Mutations in a minibinder against bacterial histidinol-phosphatase

The target was histidinol-phosphatase from Bacteria (the sequence may be one domain of it): MLIDYHSHTWRCRHAHGAMEQYVQRAIALGFSEFGFSDHSPWMIQARGEHVAMAPEELPDYVADVQALRRRFNSDQFTLRLGLEMDYVPSRRAIARRAIEQFPWDYLIGSVHHLGFWGLPKPSHAHFFETARIEDVCELYYHLVGEMIDEGFCDIIAHLDLPGKFGHFPPGGMVPYVEPLIPRMLARGTAVEINTSGVDAPCAEVQPGWDVLALLAEAHVPLLVNSDAHQPEHIGRHFPETLSRLRDLGVRTLTRFEARRRIEYPLPEPGEIARLERALQSPQADLG
The starting binder, a minibinder of 63 residues, was: DDLFEYFRDFLFFAYNALRRGSSFDSLERLYDEFVEEFKSPENEKKLKLFSKIFEEIKDLFNR

In silico complex, binder last:
């Protein structure tokens, strides 16, 4: 089985292509499951910045996914309903109320901001000229720990986001992640392997392979996601990522149905090779 | 609403950075970015208060 659960829509104002094109691309690539997880409306946004849907759009986003589910679900393919929630302590009550109103298959949790500092923003990358990476990691992983302990999400996104622009503390992220592992296991929280990091300045999946080896050894549930912002991003870097997970001894990945965590086998080398060939096609057979 | 929470997080970050030897000039640049991103008529009173607090903190670390 091939699965990708981290994909955005036009509603975040910075992803491209119709939602139908994403679903058709995932089917053409041979994915067994695909899911949308656009930014929640309660994401931190600077004045004049629009990088998430408005709160009043959330029901429409859910309805759009459900309509596509009715059109495209088959014996071979399932569309899933997800959301990428930003962990913002002051907004937790509003976010929780919205979450309880809809039949999510999975919830991805992200720590995108340290106060006003947006970690993914290239325009904020110069803050590392002033801030020490150790201080950044101390606050970031403290917030991740709070997110885990309260059961905010099913899946932790890009668990080394401070490293996106190539800044890493002398011992890497392992010393910061290791204390979080018992808390993840206590909650049954999964960790996403985000392949978009390969295309970022860090040039590596997020979290990196040192952290992934630690998580795999501890039997933390894992899954591979693209963080797609256009249909062509779906499944990006999956062949290399899946092959390396097999070399680490990983044999199962995690999927979700109605917030229930379900294990599935890591794709066999033949499935990986088929995906690699499909990704080399410039346009899917969709025409 | 969220502005007090953002300033609190900035102060937490600034305290740890100063404790580890970061310069005040570096922290002033970070604070200026905060002010610029949230500057508005609605926020003017709060931002003036935050600026006063940050100046007092800088004075304490320079003693």
């Amino acid at each position: 089985m091939l699965i990708d659960y981290h994909s955005h829509t036009w509603r975040c104002r910075h992803a491209h292509g119709a939602m139908e094109q994403y679903v058709q691309r995932a089917i053409a690539l041979g994915f067994s499951e695909f899911g949308f997880s656009d930014h929640s409306p309660w994401m931190i946004q600077a004045r004049g910045e629009h990088v998430a849907m408005a709160p009043e759009e959330l029901p429409d986003y859910v309805a759009d996914v459900q309509a596509l589910r009715r059109r495209f679900n088959s014996d071979q393919f399932t569309l899933r309903l997800g959301l990428e929630m930003d962990y913002v302590p002051s907004r937790r009550a509003i976010a929780r109320r919205a979450i309880e109103q809809f039949p999510w298959d999975y919830l991805i949790g992200s720590v995108h901001h340290l106060g006003f500092w947006g970690l993914p923003k290239p325009s904020h990358a110069h803050f590392f000229e002033t801030a020490r990476i150790e201080d950044v990691c101390e606050l970031y992983y403290h917030l991740v720990g709070e997110m885990i302990d309260e059961g905010f999400c099913d899946i932790i996104a890009h668990l080394d986001l401070p490293g996106k622009f190539g800044h890493f503390p002398p011992g890497g992220m392992v010393p910061y992640v290791e204390p979080l592992i018992p808390r993840m296991l206590a909650r049954g929280t999964a960790v996403e392997i985000n392949t978009s990091g390969v295309d970022a300045p860090c040039a590596e999946v997020q979290p990196g392979w040192d952290v992934l080896a630690l998580l795999a050894e501890a039997h933390v549930p894992l899954l591979v996601n693209s963080d797609a912002h256009q249909p062509e991003h779906i499944g990006r870097h999956f062949p290399e990522t899946l092959s390396r997970l097999r070399d680490l001894g990983v044999r199962t990945l995690t999927r979700f149905e109605a917030r229930r965590r379900i294990e599935y086998p890591l794709p066999e080398p033949g499935e990986i090779a088929r995906l690699e060939r499909a990704l080399q096609s410039p346009q899917a057979d969709l025409g | 609403d969220d502005l007090f929470e953002y300033f609190r997080d900035f102060l937490f970050f600034a305290y740890n950075a100063l404790r580890r030897g970061s310069s005040f000039d570096s922290l002033e640049r970070l604070y200026d970015e905060f002010v610029e991103e949230f500057k508005s008529p609605e926020n003017e009173k709060k931002l003036k208060l935050f600026s006063k607090i940050f100046e007092e903190i800088k004075d304490l670390f320079n003693r």
Every structure and every binding outcome described here was computed, and none was measured in the laboratory.

1. The first mutant carried F34→N in the binder's second helix, with the starting design as the template. The modelled pose of the template was too uncertain to say what F34 touched. If this binder was edited by F34→N, it was predicted to bind the target less strongly, and the template was kept. The mutant's pose was equally uncertain, so no contact explained the result. The likely reason was that a large, nonpolar aromatic ring had been exchanged for a small, polar amide.

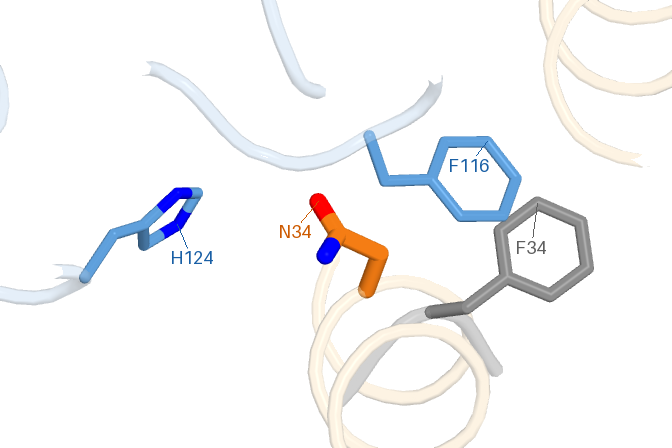
Close-up of F34→N, with the old side chain in gray, the new one in orange and the target's F116 and H124 in blue. Only one of the repeated predictions is pictured each time, with dashes for its possible hydrogen bonds; the text counts only contacts that most of the models share.

2. The second mutant combined A17→R and R20→K in the binder's first helix with L30→A and E33→D in its second. None of the four original residues had a contact that could be read with confidence. What happened to predicted binding with this set of mutations was that it went down, and the starting design remained the template. The new pose was no clearer, and the four effects could not be separated. L30→A and E33→D both shortened a side chain, which may have cost some contact surface.

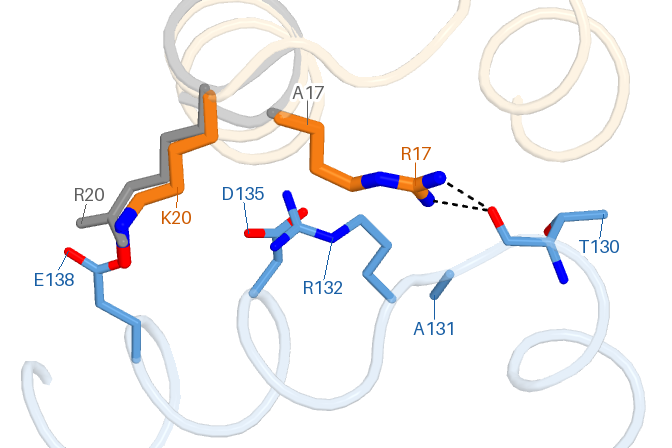
Close-up of R20→K and A17→R, with the old binder laid onto the new pose and the target's T130, A131, R132, D135 and E138 drawn.

3. The third mutant returned to position 34 of the second helix with F34→H. The contacts of F34 in the template were still unresolved. Relative to the template, F34→H was likely to be detrimental to binding the target, according to the prediction, and it was not carried forward. H34 had no reliable pose either. Histidine keeps an aromatic ring but is more polar than phenylalanine, which suggested that aromatic character alone was not enough here.

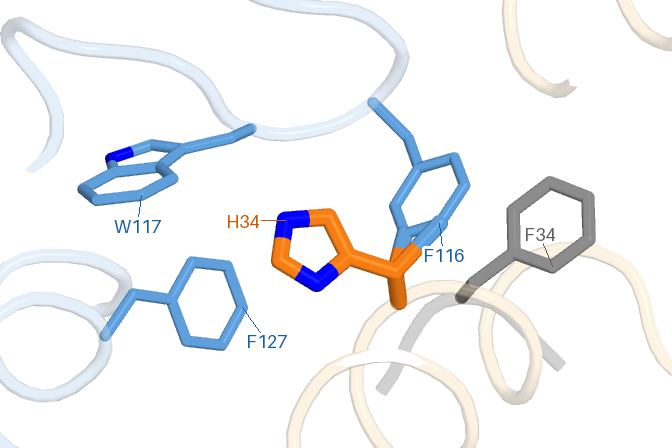
Close-up of F34→H, with the target's F116, W117 and F127 drawn.

4. The fourth mutant carried F34→Y, the most conservative of the changes made so far at this position, since it keeps the phenylalanine ring and adds a hydroxyl group. The template was unchanged, and so was the uncertainty about what F34 touched. If this binder was edited by F34→Y, it was expected to bind the target less strongly, and the mutation was dropped. No contact of Y34 could be read. The added polar group was the probable cause, as N, H and Y all brought polarity to this site.

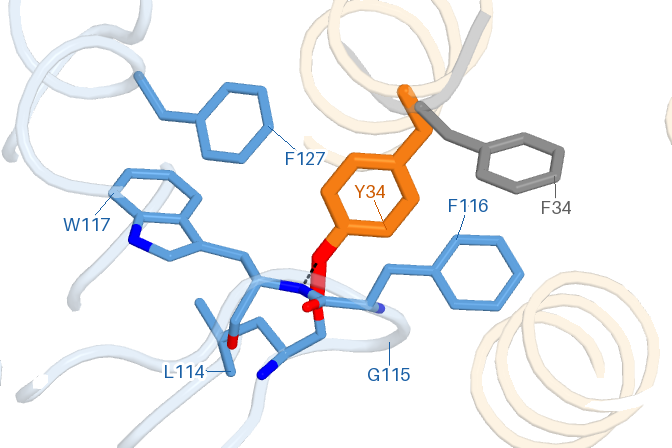
Close-up of F34→Y, with the old binder laid onto the new pose and the target's L114, G115, F116, W117 and F127 drawn.

5. The fifth mutant paired R20→Y in the first helix with R29→S in the second. The contacts of both arginines were unresolved in the template. What happened to predicted binding with the pair was that it went down, and the starting design stayed in place. The pose remained unclear, and the two effects could not be told apart. Both mutations removed a positive charge, however, which may have mattered because the target has acidic residues, including E134, D135 and E138, near the modelled position of residue 20.

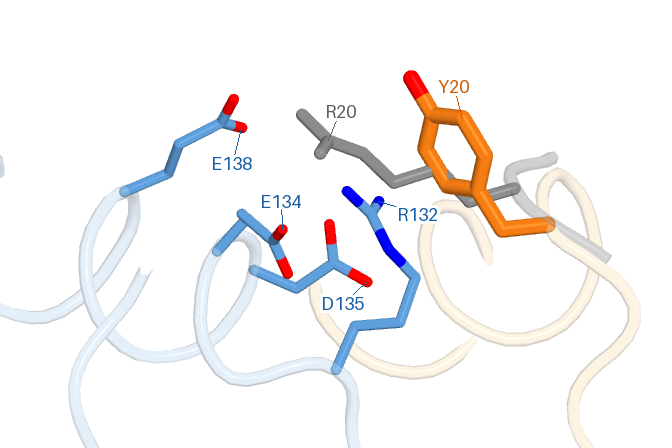
Close-up of R20→Y, with the target's R132, E134, D135 and E138 drawn.

6. The sixth mutant carried D9→V in the first helix. What D9 touched in the template could not be stated. Relative to the template, D9→V was likely to be beneficial for binding the target, by prediction, and this mutant became the new template. Contacts could now be read: V9 lay against the target's L114, G115 and L139. The likely reason was that a small nonpolar side chain suited this largely nonpolar patch better than a charged carboxylate did.

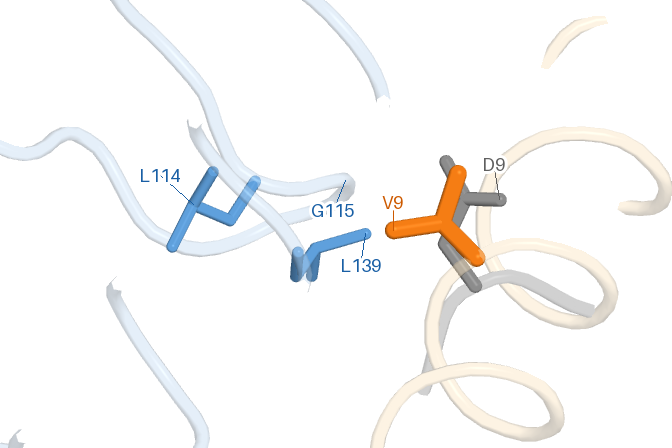
Close-up of D9→V, with the target's L114, G115 and L139 drawn.

7. The seventh mutant carried F12→M, also in the first helix. In the template, F12 packed against the target's L139 and H142. If this binder was edited by F12→M, it was predicted to bind the target less strongly, so the D9→V design was retained. M12 still reached L139 but no longer met H142. Methionine is nonpolar but lacks an aromatic ring, and the loss of that ring's broad surface was the probable cost.

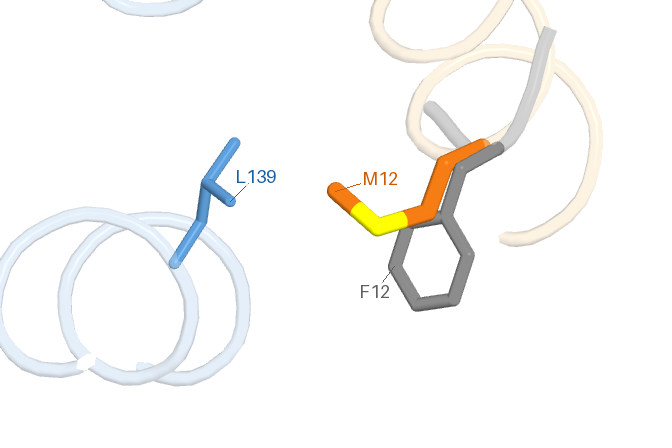
Close-up of F12→M, with the old binder laid onto the new pose and the target's L139 drawn.

8. The eighth mutant combined F12→L and F13→L in the first helix, G21→N in the loop and E37→D in the second helix. In the template, F12 met L139 and H142 of the target, and F13 rested on A131, D135, V136 and L139. G21 made only slight contact with R132, and E37 only slight contact with R47. What happened to predicted binding with this set was that it went down by a large margin, and the template stood. The confident pose was lost as well, so no new contacts could be described. The loss of two aromatic rings was a plausible contributor, though the set did not isolate it.

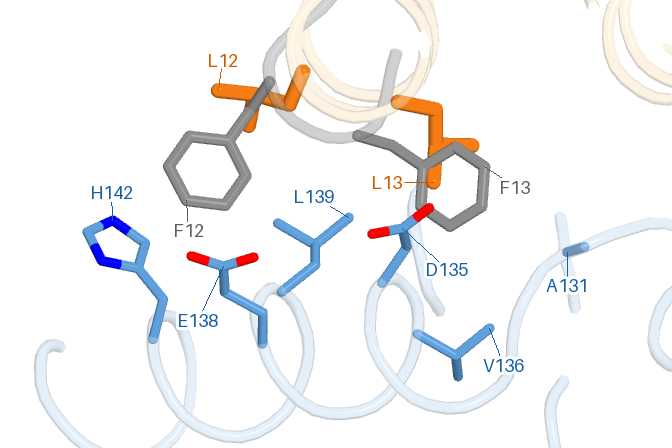
Close-up of F13→L and F12→L, with the target's A131, D135, V136, L139, E138 and H142 drawn.

9. The ninth mutant carried N16→K in the first helix. N16 had made only marginal contact with the target's D135 and E138. Relative to the template, N16→K was likely to be strongly beneficial for binding the target, by prediction, and it was carried forward. K16 lay against D135 and formed a salt bridge with E138. Elsewhere, V9 and F10 gained contact with W117 and F13 with F127, while E33 lost F127. A positive charge beside two acidic residues was the likely source of the gain.

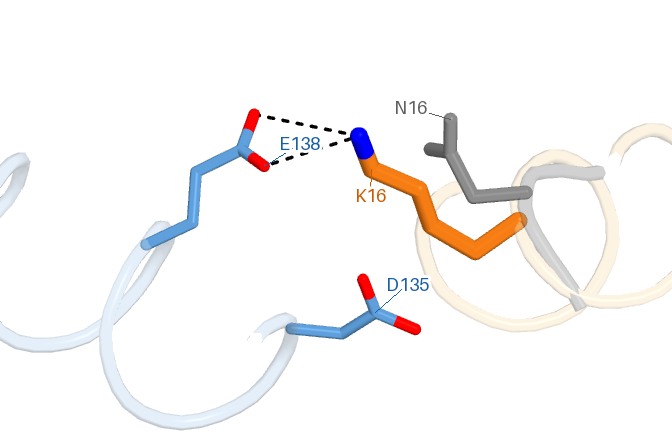
Close-up of N16→K, with the old binder laid onto the new pose and the target's D135 and E138 drawn.

10. The tenth mutant joined Y6→S in the first helix to S22→E in the loop. Y6 had packed against the target's I44, G115 and F116, whereas S22 had no lasting contact. If this binder was edited by Y6→S and S22→E together, it was predicted to bind the target more strongly, and the double mutant became the template. S6 kept G115 and F116, and its side chain hydrogen-bonded to the backbone of F116. E22 formed a salt bridge with R132, an opposite charge that probably helped. L30 and E33 gained F116, and E33 also regained F127, while V9 and F10 lost W117 and F13 lost F127. The share of each mutation was not resolved.

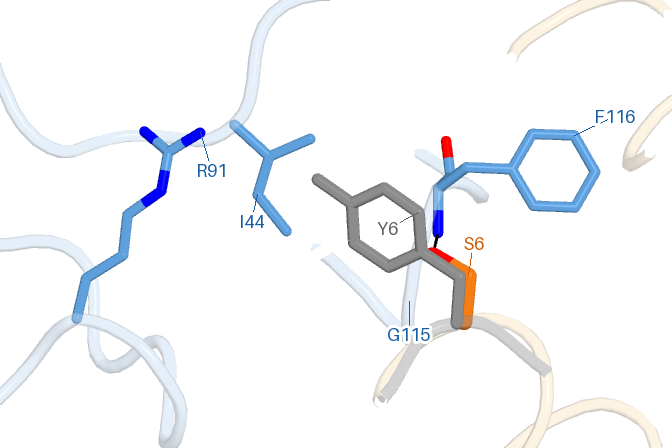
Close-up of Y6→S, with the target's I44, R91, G115 and F116 drawn.

11. The eleventh mutant carried D1→S in the loop at the start of the binder. D1 had only grazed the target's S90. What happened to predicted binding with D1→S was that it stayed put, and the template was not replaced. S1 grazed S90 in the same way, and R29 gained contact with H126. A residue with so little contact probably had little to lose when its charge was removed.

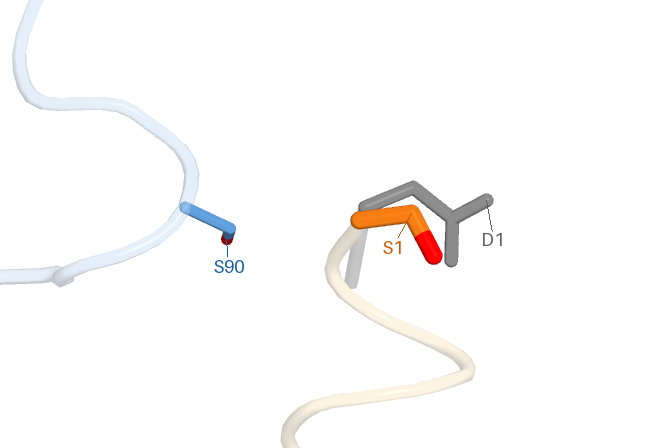
Close-up of D1→S, with the target's S90 drawn.

12. The twelfth mutant combined R29→A and E33→V in the second helix. R29 had formed a salt bridge with the target's E129, and E33 had lain against F116, H126 and F127 with a hydrogen bond to H126. Relative to the template, the pair was likely to be detrimental to binding the target, by prediction, and it was set aside. A29 was left with a slight contact to T130, and V33 kept F116 and F127 but lost H126. E37 also lost its contacts with A46 and F116 and its side chain's hydrogen bond to the backbone of R47. The missing charged and polar interactions probably accounted for the decline, though not in known proportions.

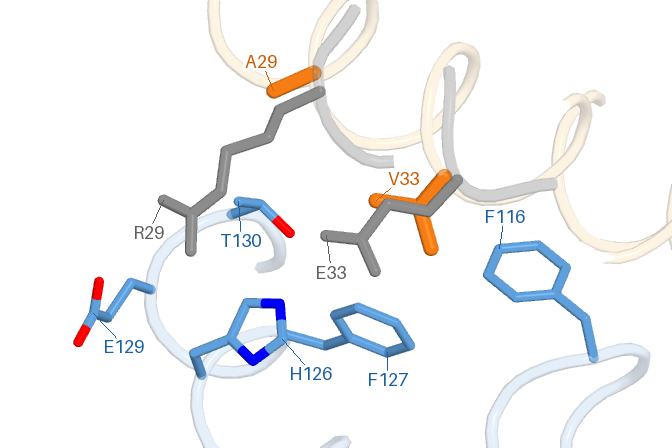
Close-up of E33→V and R29→A, with the target's F116, H126, F127, E129 and T130 drawn.

13. The thirteenth mutant paired D2→E in the first helix with F34→H in the second. D2 had hydrogen-bonded to the target's S90 and formed a salt bridge with R91, while F34 had packed on F116. If this binder was edited by both mutations, it was predicted to bind the target less strongly, and the template was kept. E2 held the salt bridge but not the hydrogen bond, and H34 still met F116. Histidine's polarity may have contributed, since F34→H alone had also been predicted to weaken the starting design.

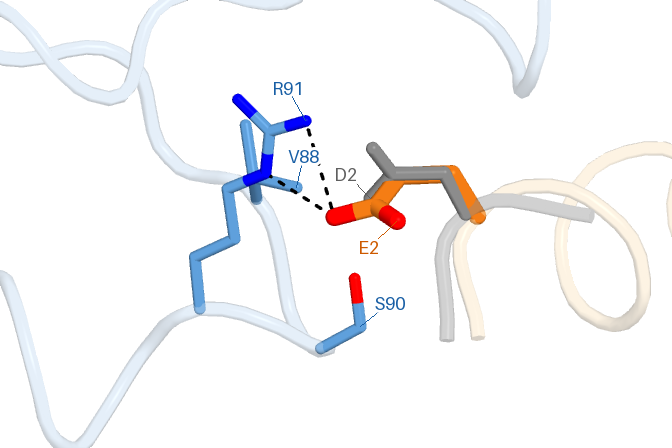
Close-up of D2→E, with the target's V88, S90 and R91 drawn.

14. The fourteenth mutant combined D1→S in the loop, D2→L and L18→F in the first helix, and S26→N in the second. D1 had grazed S90, D2 had bonded to S90 and R91, L18 had no lasting contact, and S26 had touched T130. What happened to predicted binding with this set was that it went up, and the mutant became the template. L2 gave up both polar interactions and packed instead on I44 and G115. S1, F18 and N26 behaved much as their predecessors had. L30 lost F116, and E37 lost A46 and its bond to R47. The new nonpolar contact of L2 may have driven the gain, but no single mutation was isolated; D1→S alone had been neutral.

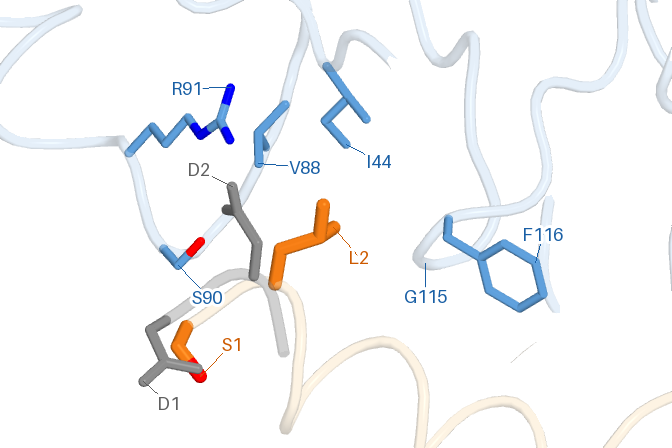
Close-up of D2→L and D1→S, with the target's I44, V88, S90, R91, G115 and F116 drawn.

15. The fifteenth mutant carried F13→Y in the first helix. F13 had packed against the target's W117, A131, D135 and V136. Relative to the template, F13→Y was likely to be detrimental to binding the target, by prediction, and it was rejected. Y13 kept A131 and D135, lost W117 and V136, and met F127 and L139 instead. L2 gained F116, V9 gained W117 and R29 gained H126, but E33 lost F127 and F34 lost F116. The added hydroxyl probably suited these mostly nonpolar surroundings poorly.

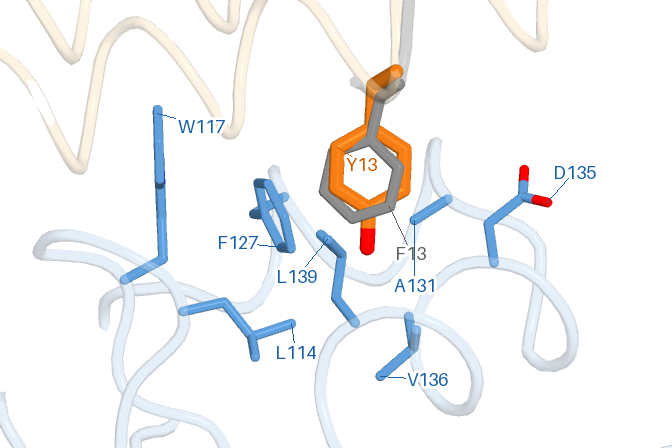
Close-up of F13→Y, with the target's L114, W117, F127, A131, D135, V136 and L139 drawn.

16. The sixteenth mutant combined E5→A in the first helix with F34→I in the second. E5 had lain against the target's P89 and S90, with hydrogen bonds to the side chain and backbone of S90, and F34 had packed on F116. If this binder was edited by both mutations, it was predicted to bind the target just as strongly, and the template was left unchanged. A5 only brushed G115, while I34, still nonpolar, kept F116. L2 gained F116 and L30 gained T130, which may have offset the lost hydrogen bonds, although the contacts did not settle the matter.

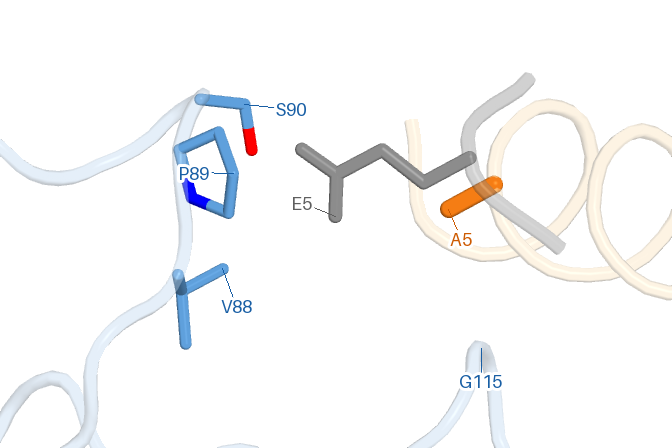
Close-up of E5→A, with the target's V88, P89, S90 and G115 drawn.

The best design overall was therefore the fourteenth mutant, predicted to bind far more strongly than the starting design: SLLFESFRVFLFFAYKAFRRGESFDNLERLYDEFVEEFKSPENEKKLKLFSKIFEEIKDLFNR

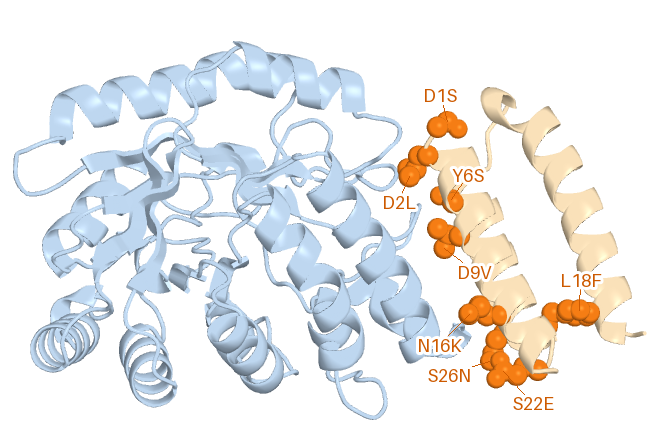
The whole final complex, with the target in pale blue, the binder in pale orange and the side chains that differ from the start shown as orange spheres.

Taken together, the predictions favored a binder whose first helix set a nonpolar face against the target and placed charge only where an opposite charge waited. Position 9 called for a small nonpolar residue such as valine, beside L114 and L139. Positions 12 and 13 called for phenylalanine: methionine at 12 and tyrosine at 13 each weakened predicted binding alone, and leucine at both appeared in a much weaker combination. Position 34, against F116, needed a nonpolar side chain; asparagine, histidine and tyrosine were unfavorable, whereas isoleucine was tolerated alongside E5→A.

Lysine at position 16 was the clearest charged gain, facing D135 and E138. Arginine at 20 and 29, near D135 and E129, and glutamate at 33, which bonded to H126, also seemed worth keeping, though their replacements were tested only in combinations. Glutamate at 22, opposite R132, and serine at 6, bonded to the backbone of F116, arrived together in an improved design, so their separate worth remained open. The same doubt applied to leucine at position 2. Position 1 appeared indifferent to the loss of its charge.

What the predictions advised against was a buried carboxylate at position 9, added polarity at positions 13 and 34, the loss of aromatic rings at 12 and 13, and the removal of positive charge facing the target's acidic residues.